# Nanobody design against a Terrabacteria thioredoxin-like protein

The binder, a nanobody, covers a helix, the neighbouring strand and nearby loops of a thioredoxin-like fold domain-containing protein from the Terrabacteria group. This surface mixes charged side chains, small nonpolar patches and exposed backbone.

Target sequence: MGLFGKKKETIQVGMSAPEVSDARVKILGPGCRKCQALEASVTRALAEMGSAEPIEHVTDYAQIAAYSVMSTPALVIDGAVVSSGTVLDVEEVKTLLRQKLQAPK

Starting nanobody: QVQLVESGGGSVQAGGSLRLSCAASGQLSNFEVLGWFRQAPGKEREGVAALFPDDGGTYYADSVKGRFTVSLDNAKNTVYLQMNSLKPEDTALYYCAAKEYGFSGRRSYGNYDYWGQGTQVTVSA

In silico complex, binder last:
Amino acid sequence: MGLFGKKKETIQVGMSAPEVSDARVKILGPGCRKCQALEASVTRALAEMGSAEPIEHVTDYAQIAAYSVMSTPALVIDGAVVSSGTVLDVEEVKTLLRQKLQAPK
Amino acid sequence: QVQLVESGGGSVQAGGSLRLSCAASGQLSNFEVLGWFRQAPGKEREGVAALFPDDGGTYYADSVKGRFTVSLDNAKNTVYLQMNSLKPEDTALYYCAAKEYGFSGRRSYGNYDYWGQGTQVTVSA
């Protein structure tokens, strides 16, 4: 598999997570308590759905600002901000994931 | 850095059973979630089972529910996947994975931070 920075899963060293370059699910926030709570909800939602979908955590303020959100944490699915300034519960996250991830990207 | 090593894979006839083990260099009970994943040739990696150490919650893909059981043995620091009533469709490379608590910038399948090399399970008709 590619070791030259290609965007793809590598069949690799079993000691570290495979890197996935294009995440459909992103959480925007600097790592505050609400950000951690949203992360926990999304993590449990994905586990309950049996999903291997990767999550990208965007913590850099300049990158977060590019999404034009009013506040953090924010949940982004396929480039769309689906929630901001609130911590969704597991069922709310599952509903959004089912709606958005069914559509072709 | 945590190392995960799967074992217990092999070949078995349909209807048979296998138990996969995943041993870790770090304490497994300290992770937010422990998971089993699988990937068949030409298919995307999919979640099979998950266990949350803090409340003991377990979750399964619909395709394996009632046949597979995930468990954690804290004394041996090992997570298991008991696979019963195996079908040819269960043939895949099986991975264990662990996710740390906290908000991190790392990307991974299912938001998991550490992955094993995988162990092959082959179920013949």
């Amino acid at each position: 598999m590619g070791l030259f920075g290609k965007k793809k899963e590598t069949i690799q060293v079993g000691m570290s997570a495979p890197e996935v370059s294009d995440a459909r699910v992103k959480i925007l926030g600097p790592g505050c308590r609400k950000c951690q709570a949203l992360e926990a909800s999304v993590t449990r939602a994905l586990a309950e759905m049996g999903s291997a979908e990767p999550i990208e955590h965007v913590t850099d303020y300049a990158q977060i600002a590019a999404y034009s959100v009013m506040s953090t944490p924010a949940l982004v699915i396929d480039g769309a901000v689906v929630s901001s300034g609130t911590v969704l519960d597991v069922e709310e996250v599952k509903t959004l994931l089912r709606q958005k991830l069914q559509a072709p990207k | 850095q945590v190392q995960l090593v799967e074992s217990g894979g092999g070949s078995v006839q349909a209807g048979g059973s296998l138990r996969l083990s995943c041993a870790a260099s770090g304490q497994l009970s300290n992770f937010e979630v422990l998971g089993w994943f699988r990937q068949a040739p030409g298919k995307e990696r999919e979640g099979v089972a998950a266990l949350f150490p803090d409340d003991g919650g377990t979750y399964y893909a619909d395709s394996v529910k009632g046949r597979f059981t995930v468990s954690l043995d804290n004394a041996k620091n090992t997570v298991y996947l008991q696979m019963n009533s195996l079908k040819p469709e269960d043939t895949a490379l099986y991975y264990c994975a662990a996710k740390e608590y906290g908000f991190s910038g790392r990307r991974s399948y299912g938001n998991y931070d550490y992955w094993g090399q995988g162990t092959q399970v082959t179920v013949s008709a």

All structures and binding changes here come from computational prediction, and none is measured. Residues are numbered sequentially along each chain, without an antibody numbering scheme.

At the start, the binder's CDR2 meets target Arg44 and Glu48 on the helix, while CDR3 reaches across the strand from target Ile55 to His57. Each round makes substitutions in the template, the best design so far, and is compared with it.

Round 1. Y59M + N111S lowers predicted affinity. In the template, binder Tyr59 in CDR2 hydrogen bonds to target Arg44 and Glu48, while binder Asn111 in CDR3 hydrogen bonds to target Thr43 and His57 and rests on Ile55. Methionine lacks the hydroxyl and serine has less reach, so either could be responsible. The variant has no reliable pose in which to check.

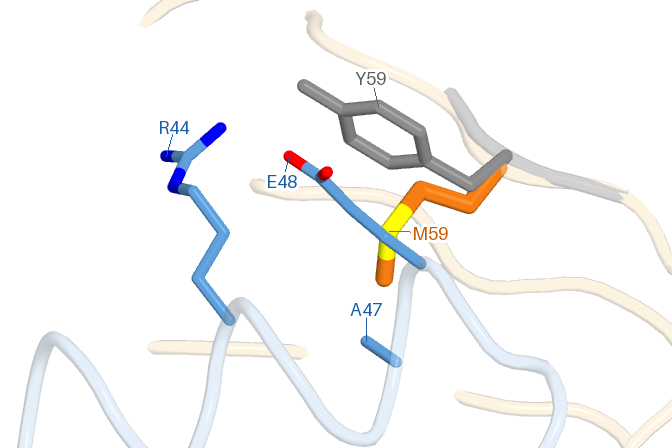
Y59M overlaid on the template pose near target Arg44, Ala47 and Glu48, with the old side chain gray, the new one orange and target residues blue. In every panel, a dashed line is a polar contact in that particular model; only those that persist from model to model count as bonds in the text.

Round 2. R107S + D113Q, both in CDR3, raises predicted affinity and becomes the template. Binder Arg107 had a salt bridge with target Glu56 and hydrogen bonds to the backbone of Val20 and Ser21; serine bonds to the backbone of target Asp22 instead. Binder Asp113 only grazed target Ser16 and Ala17, and glutamine makes no lasting contact. The pose moves, with binder Ser104 settling against target His57 and binder Phe103 leaving target Ile27, Gly31 and Cys35. This round alone cannot assign the gain to either substitution.

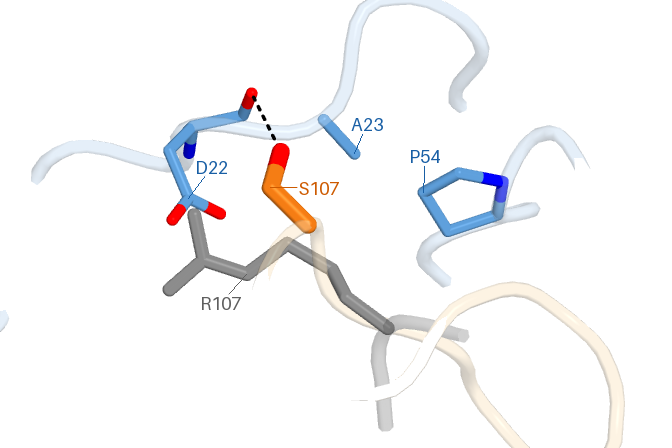
R107S near target Asp22, Ala23 and Pro54, with the old binder overlaid on the new pose.

Round 3. With G102T + Y112R, predicted affinity is much lower and the model cannot place the binder with confidence. In the template's CDR3, Gly102 skims target His57 and Tyr112 lies against target Ala52. Threonine may crowd the loop, or arginine may suit the small nonpolar contact poorly, but the effects cannot be separated.

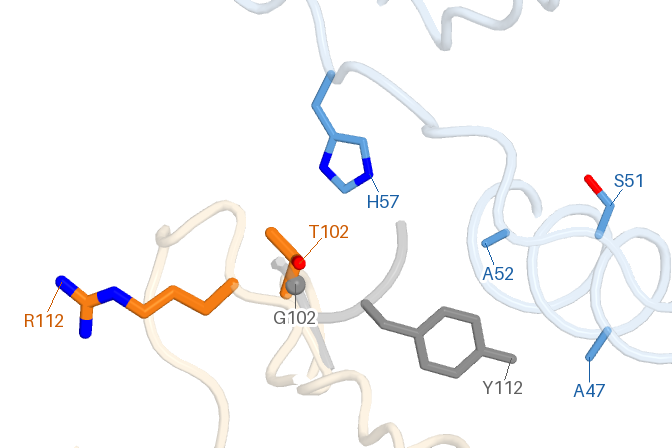
G102T + Y112R overlaid on the template pose near target Ala47, Ser51, Ala52 and His57.

Round 4. Y112H gives lower predicted affinity. Histidine keeps a flat ring at this binder position, but it is smaller and more polar than tyrosine and probably covers target Ala52 less well. No dependable pose emerges.

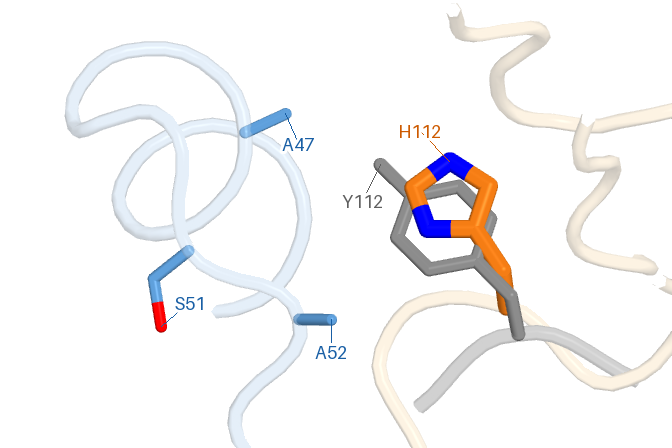
Y112H overlaid on the template pose near target Ala47, Ser51 and Ala52.

Round 5. Predicted affinity falls with S104L + N111T. Binder Ser104 hydrogen bonds to the backbone of target His57, which a leucine side chain cannot do. Binder Asn111 now lies against target Pro54 and Ile55 and bonds to the backbone of Ala52 and Ile55, an arrangement that branched threonine may disturb. The variant's placement is uncertain, and either change could explain the loss.

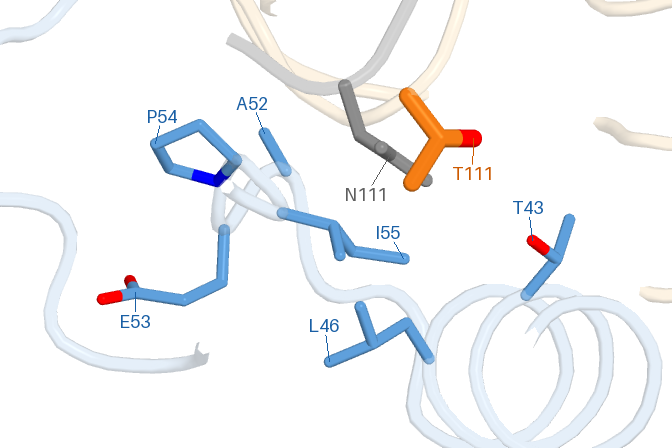
N111T near target Thr43, Leu46 and Ala52 through Ile55.

Round 6. G105N leaves predicted affinity about the same, and the template stays. The backbone hydrogen bond between binder Gly105 and target Ile55 gives way to glancing contact with target His57 and Thr59. As the pose shifts, binder Phe103 regains target Ile27, Gly31 and Cys35, while binder Ser104 loses target His57. These gains and losses plausibly cancel.

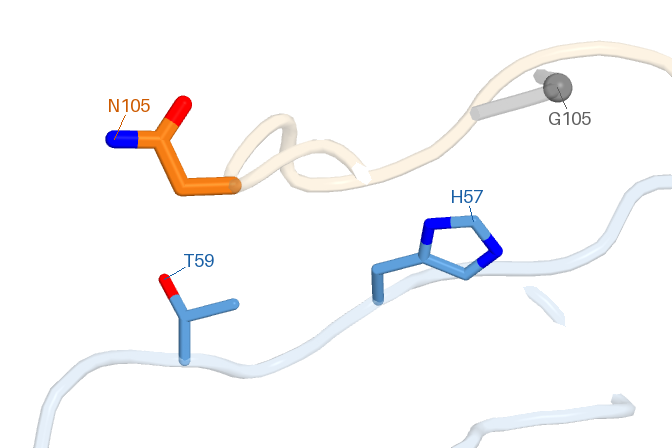
G105N near target His57 and Thr59, with the old binder overlaid on the new pose.

Round 7. Y59R sharply lowers predicted affinity and leaves the pose unresolved. Binder Tyr59 rests on target Glu48 in this template. Arginine could in principle pair with that acid, but it also brings positive charge near target Arg44 and gives up the rigid ring.

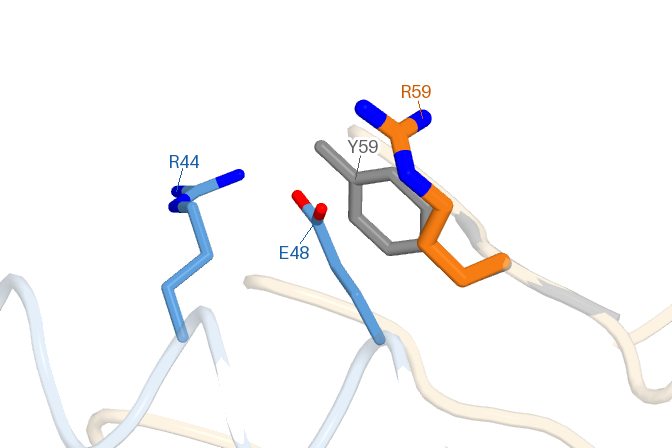
Y59R overlaid on the template pose near target Arg44 and Glu48.

Round 8. Predicted affinity is also much lower for Y59I, again without a trustworthy pose. Isoleucine adds no charge, so repulsion cannot be the general explanation at this binder position. The reach and flat face of tyrosine against target Glu48 more likely matter.

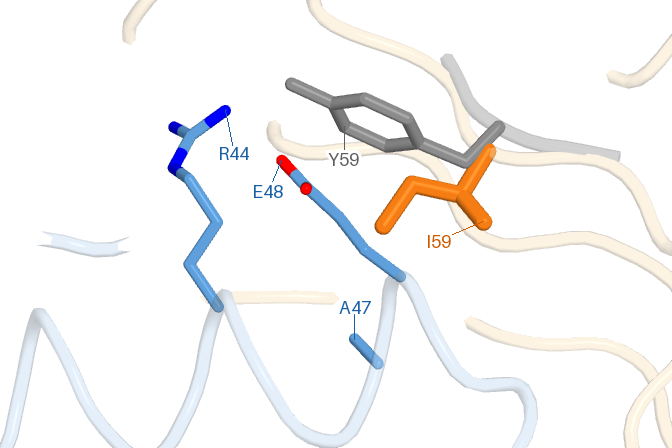
Y59I overlaid on the template pose near target Arg44, Ala47 and Glu48.

Round 9. G102E brings a large drop in predicted affinity. Binder Gly102 has only slight contact with target His57, and the variant cannot be placed reliably. The loop may need glycine's small size or backbone freedom, and a new acid near target Glu39 could add repulsion.

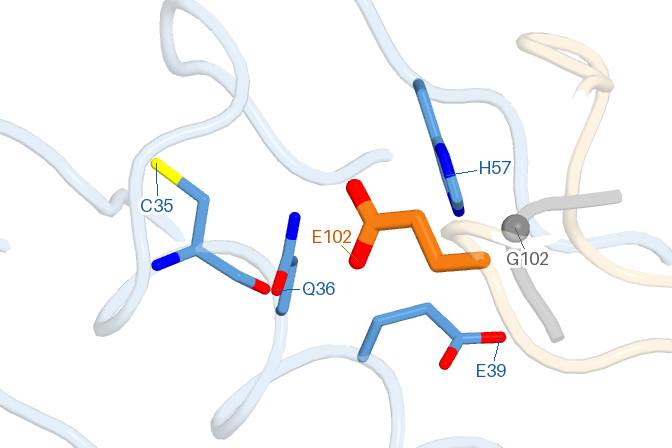
G102E overlaid on the template pose near target Cys35, Gln36, Glu39 and His57.

Round 10. E32S + N111D has far lower predicted affinity. Binder Glu32 in CDR1 touches target Thr43 and sits close to the like charge of Glu39, so serine might be expected to relieve some repulsion. Aspartate, meanwhile, puts a charge where binder Asn111 meets the backbone of target Ile55. With no settled pose, any benefit from serine is impossible to see.

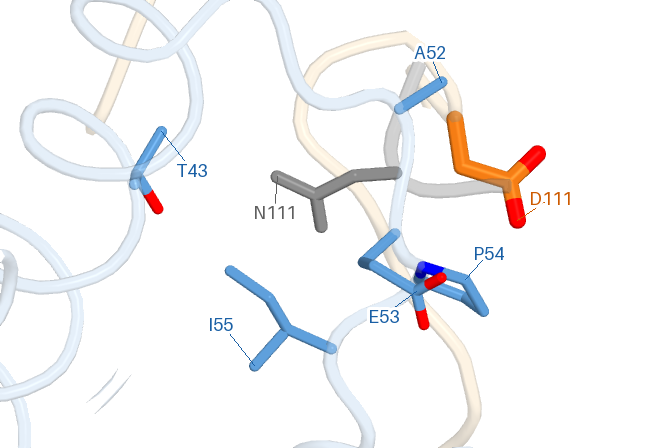
N111D near target Thr43 and Ala52 through Ile55.

Round 11. N111D alone makes predicted affinity much lower, so it is enough to account for the previous loss. Aspartate has nearly the shape of asparagine but lacks the amide's hydrogen bond donor. Although the variant's pose is uncertain, this suggests that the binder needs a neutral donor of this size beside target Ile55.

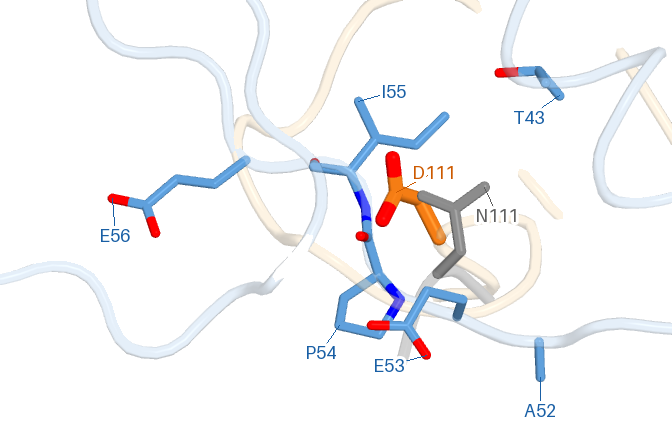
N111D overlaid on the template pose near target Thr43 and Ala52 through Glu56.

Round 12. Y112I reduces predicted affinity steeply and yields no credible pose. Nonpolar character alone does not replace binder Tyr112 against target Ala52. Taken with the histidine result, this points to a need for a large aromatic side chain.

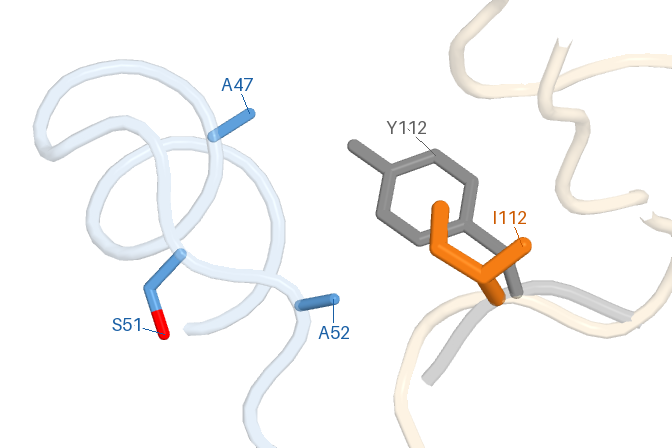
Y112I overlaid on the template pose near target Ala47, Ser51 and Ala52.

Round 13. For D55Q + N111R, predicted affinity is far lower and the binding position is unclear. Glutamine cannot keep the salt bridge from binder Asp55 in CDR2 to target Arg44. Arginine can donate hydrogen bonds, but may be too long for the space binder Asn111 fills beside target Pro54 and Ile55. Neither change is tested alone.

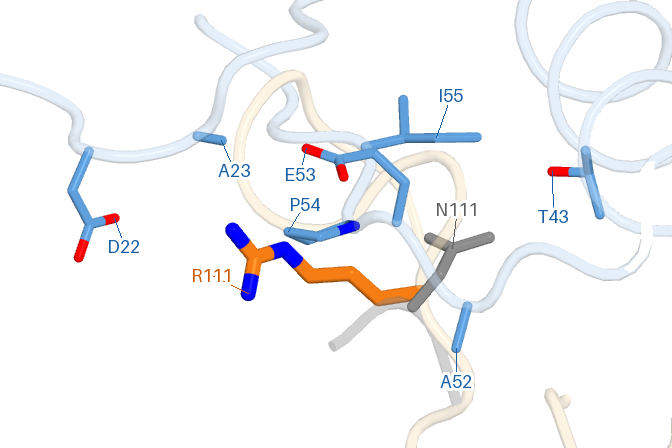
N111R overlaid on the template pose near target Asp22, Ala23, Thr43 and Ala52 through Ile55.

Round 14. S107R gives higher predicted affinity and is carried forward. Serine was bonded to the backbone of target Asp22; the restored arginine lies along target Val20, Asp22 and Ala23, bonds to the Val20 backbone and forms a salt bridge with Glu56. The pose adjusts: binder Ser108 pairs with the backbone of target Ile55 and framework Arg45 meets target Ala52, while binder Ser104 releases target His57. A long, positive side chain appears to suit this acidic patch. The new template differs from the start only by D113Q, which credits that substitution with the gain in round 2.

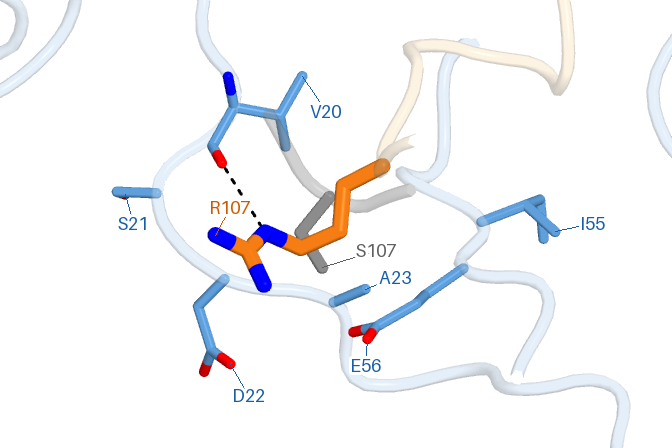
S107R near target Val20 through Ala23, Ile55 and Glu56, with the old binder overlaid on the new pose.

Round 15. Predicted affinity rises with G105S, which joins the template. Both glycine and serine at this CDR3 position merely brush target His57, so the contacts do not explain the gain. Serine might restrict the loop to a useful shape.

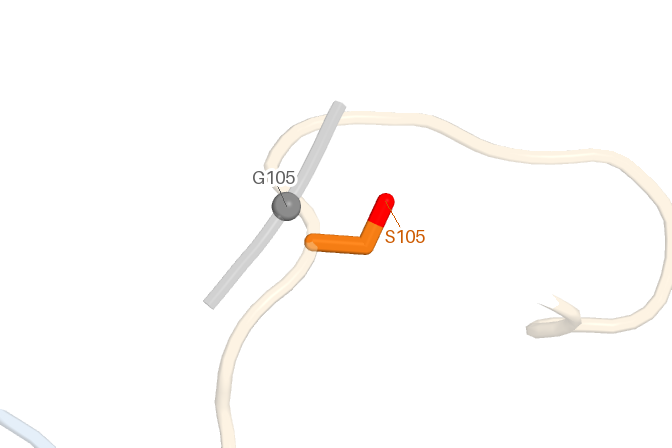
G105S, with no target residue close enough to be drawn.

Round 16. Y59H lowers predicted affinity. In this template, binder Tyr59 lies on target Glu48 and hydrogen bonds to Arg44. Histidine keeps the Glu48 contact but loses the hydrogen bond, probably because it is shorter. Of the residues tried here, only tyrosine offers both a ring and a hydroxyl at its tip.

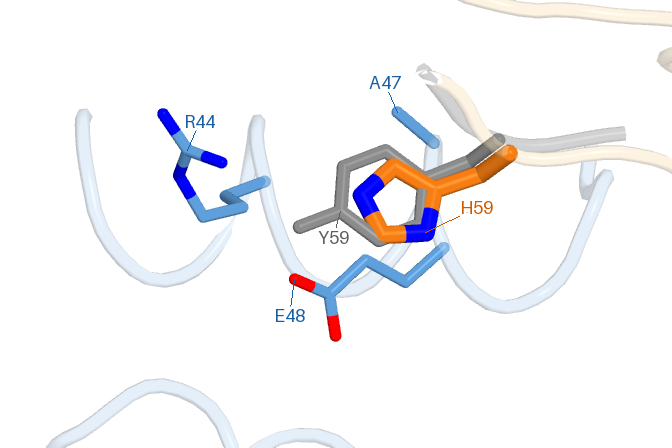
Y59H near target Arg44, Ala47 and Glu48.

Round 17. Q113D, a return to the starting residue, makes predicted affinity much lower and the pose unreliable. Binder Gln113 has no persistent target contact, so no lost interaction explains this. A negative charge here may alter CDR3's shape or be unfavorable near this acid-rich surface.

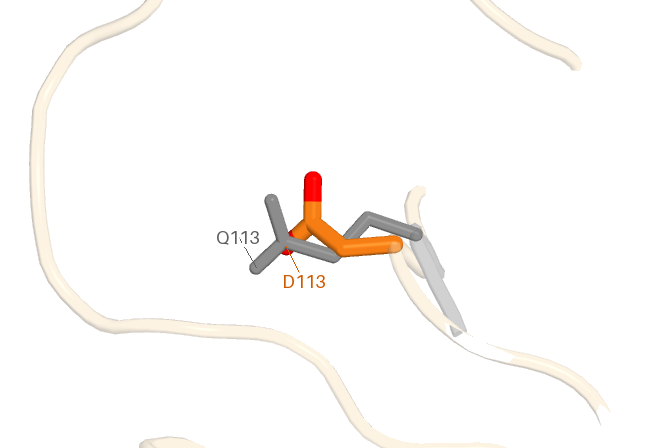
Q113D overlaid on the template pose, with no target residue close enough to be drawn.

Round 18. Y109S causes a large fall in predicted affinity. Binder Tyr109 in CDR3 covers target Pro18, Val20 and Pro54 and hydrogen bonds to the backbone of Glu19. Serine instead makes a backbone pairing with target Ile55 in a shifted pose. Binder Arg107 loses its salt bridge, and binder Ser108 and Gly110 lose backbone bonds to target Ile55 and Glu53. New contacts along the helix do not compensate, suggesting that the ring anchors the loop.

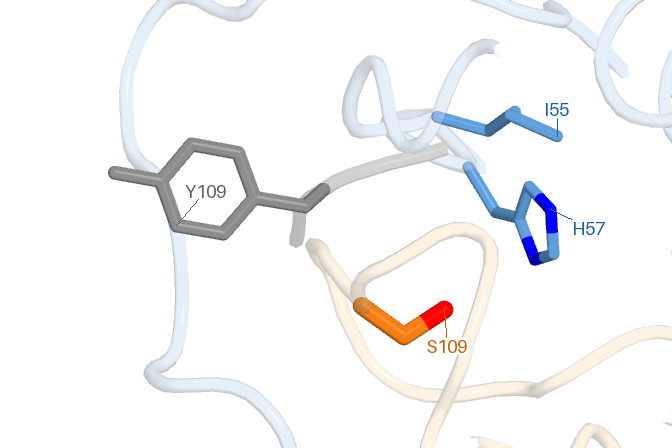
Y109S near target Ile55 and His57, with the old binder overlaid on the new pose.

Round 19. Predicted affinity is far lower with R107Y. The binder's arginine lay on target Val20 and Ala23 and formed a salt bridge with Glu56, whereas tyrosine rests on Ile55. The pose moves, separating binder Tyr109 from target Val20 and Pro54 and breaking binder Ser108's backbone bond. As with serine, the missing charge pair is a likely cause, and bulk does not replace it.

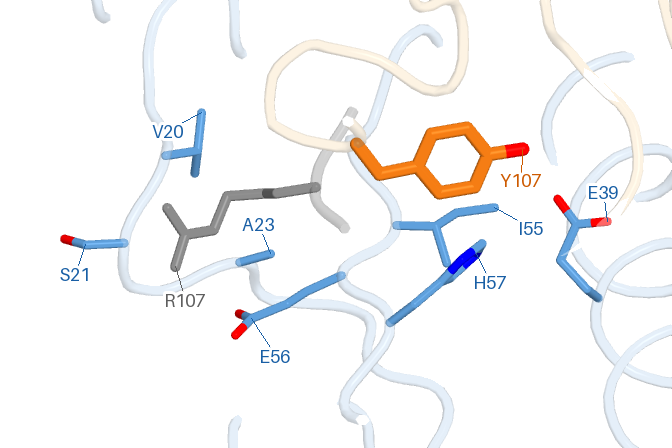
R107Y near target Val20, Ser21, Ala23, Glu39 and Ile55 through His57.

The best design is the round 15 template, which carries G105S + D113Q relative to the start. Its predicted affinity is much higher than the starting nanobody's, and its modelled interface is moderately confident.

Final nanobody: QVQLVESGGGSVQAGGSLRLSCAASGQLSNFEVLGWFRQAPGKEREGVAALFPDDGGTYYADSVKGRFTVSLDNAKNTVYLQMNSLKPEDTALYYCAAKEYGFSSRRSYGNYQYWGQGTQVTVSA

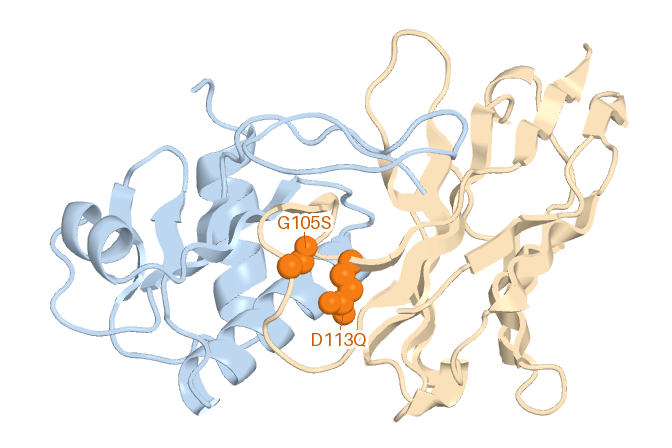
The final complex, with the target pale blue, the binder pale orange and the side chains that differ from the start shown as orange spheres.

The predictions favor a CDR3 that runs along the target strand, with binder Arg106, Ser108 and Gly110 pairing backbone to backbone with target His57, Ile55 and Ala52/Glu53. The side chains best supported by single substitutions are positive Arg107 against target Glu56, aromatic Tyr109 over target Pro18, Val20 and Pro54, and aromatic Tyr112, seen earlier against target Ala52. Binder Asn111 supplies a compact neutral amide, which in the final model bonds to target Glu39, Thr43 and His57.

On the helix, the predictions favor binder Tyr59 across target Arg44 and Glu48. The final model also pairs binder Asp54 and Asp55 with target Arg44 and binder Lys99 with target Glu39, and sets binder Phe103 against target Ile27, Cys35 and His57, though none of these is tested alone. At positions with little direct contact, the binder is predicted to do best with glycine at 102, serine at 105 and glutamine at 113. The changes to avoid are acids at binder positions 102, 111 and 113, loss of the positive charge at 107, and smaller or nonaromatic replacements for the tyrosines at 59, 109 and 112.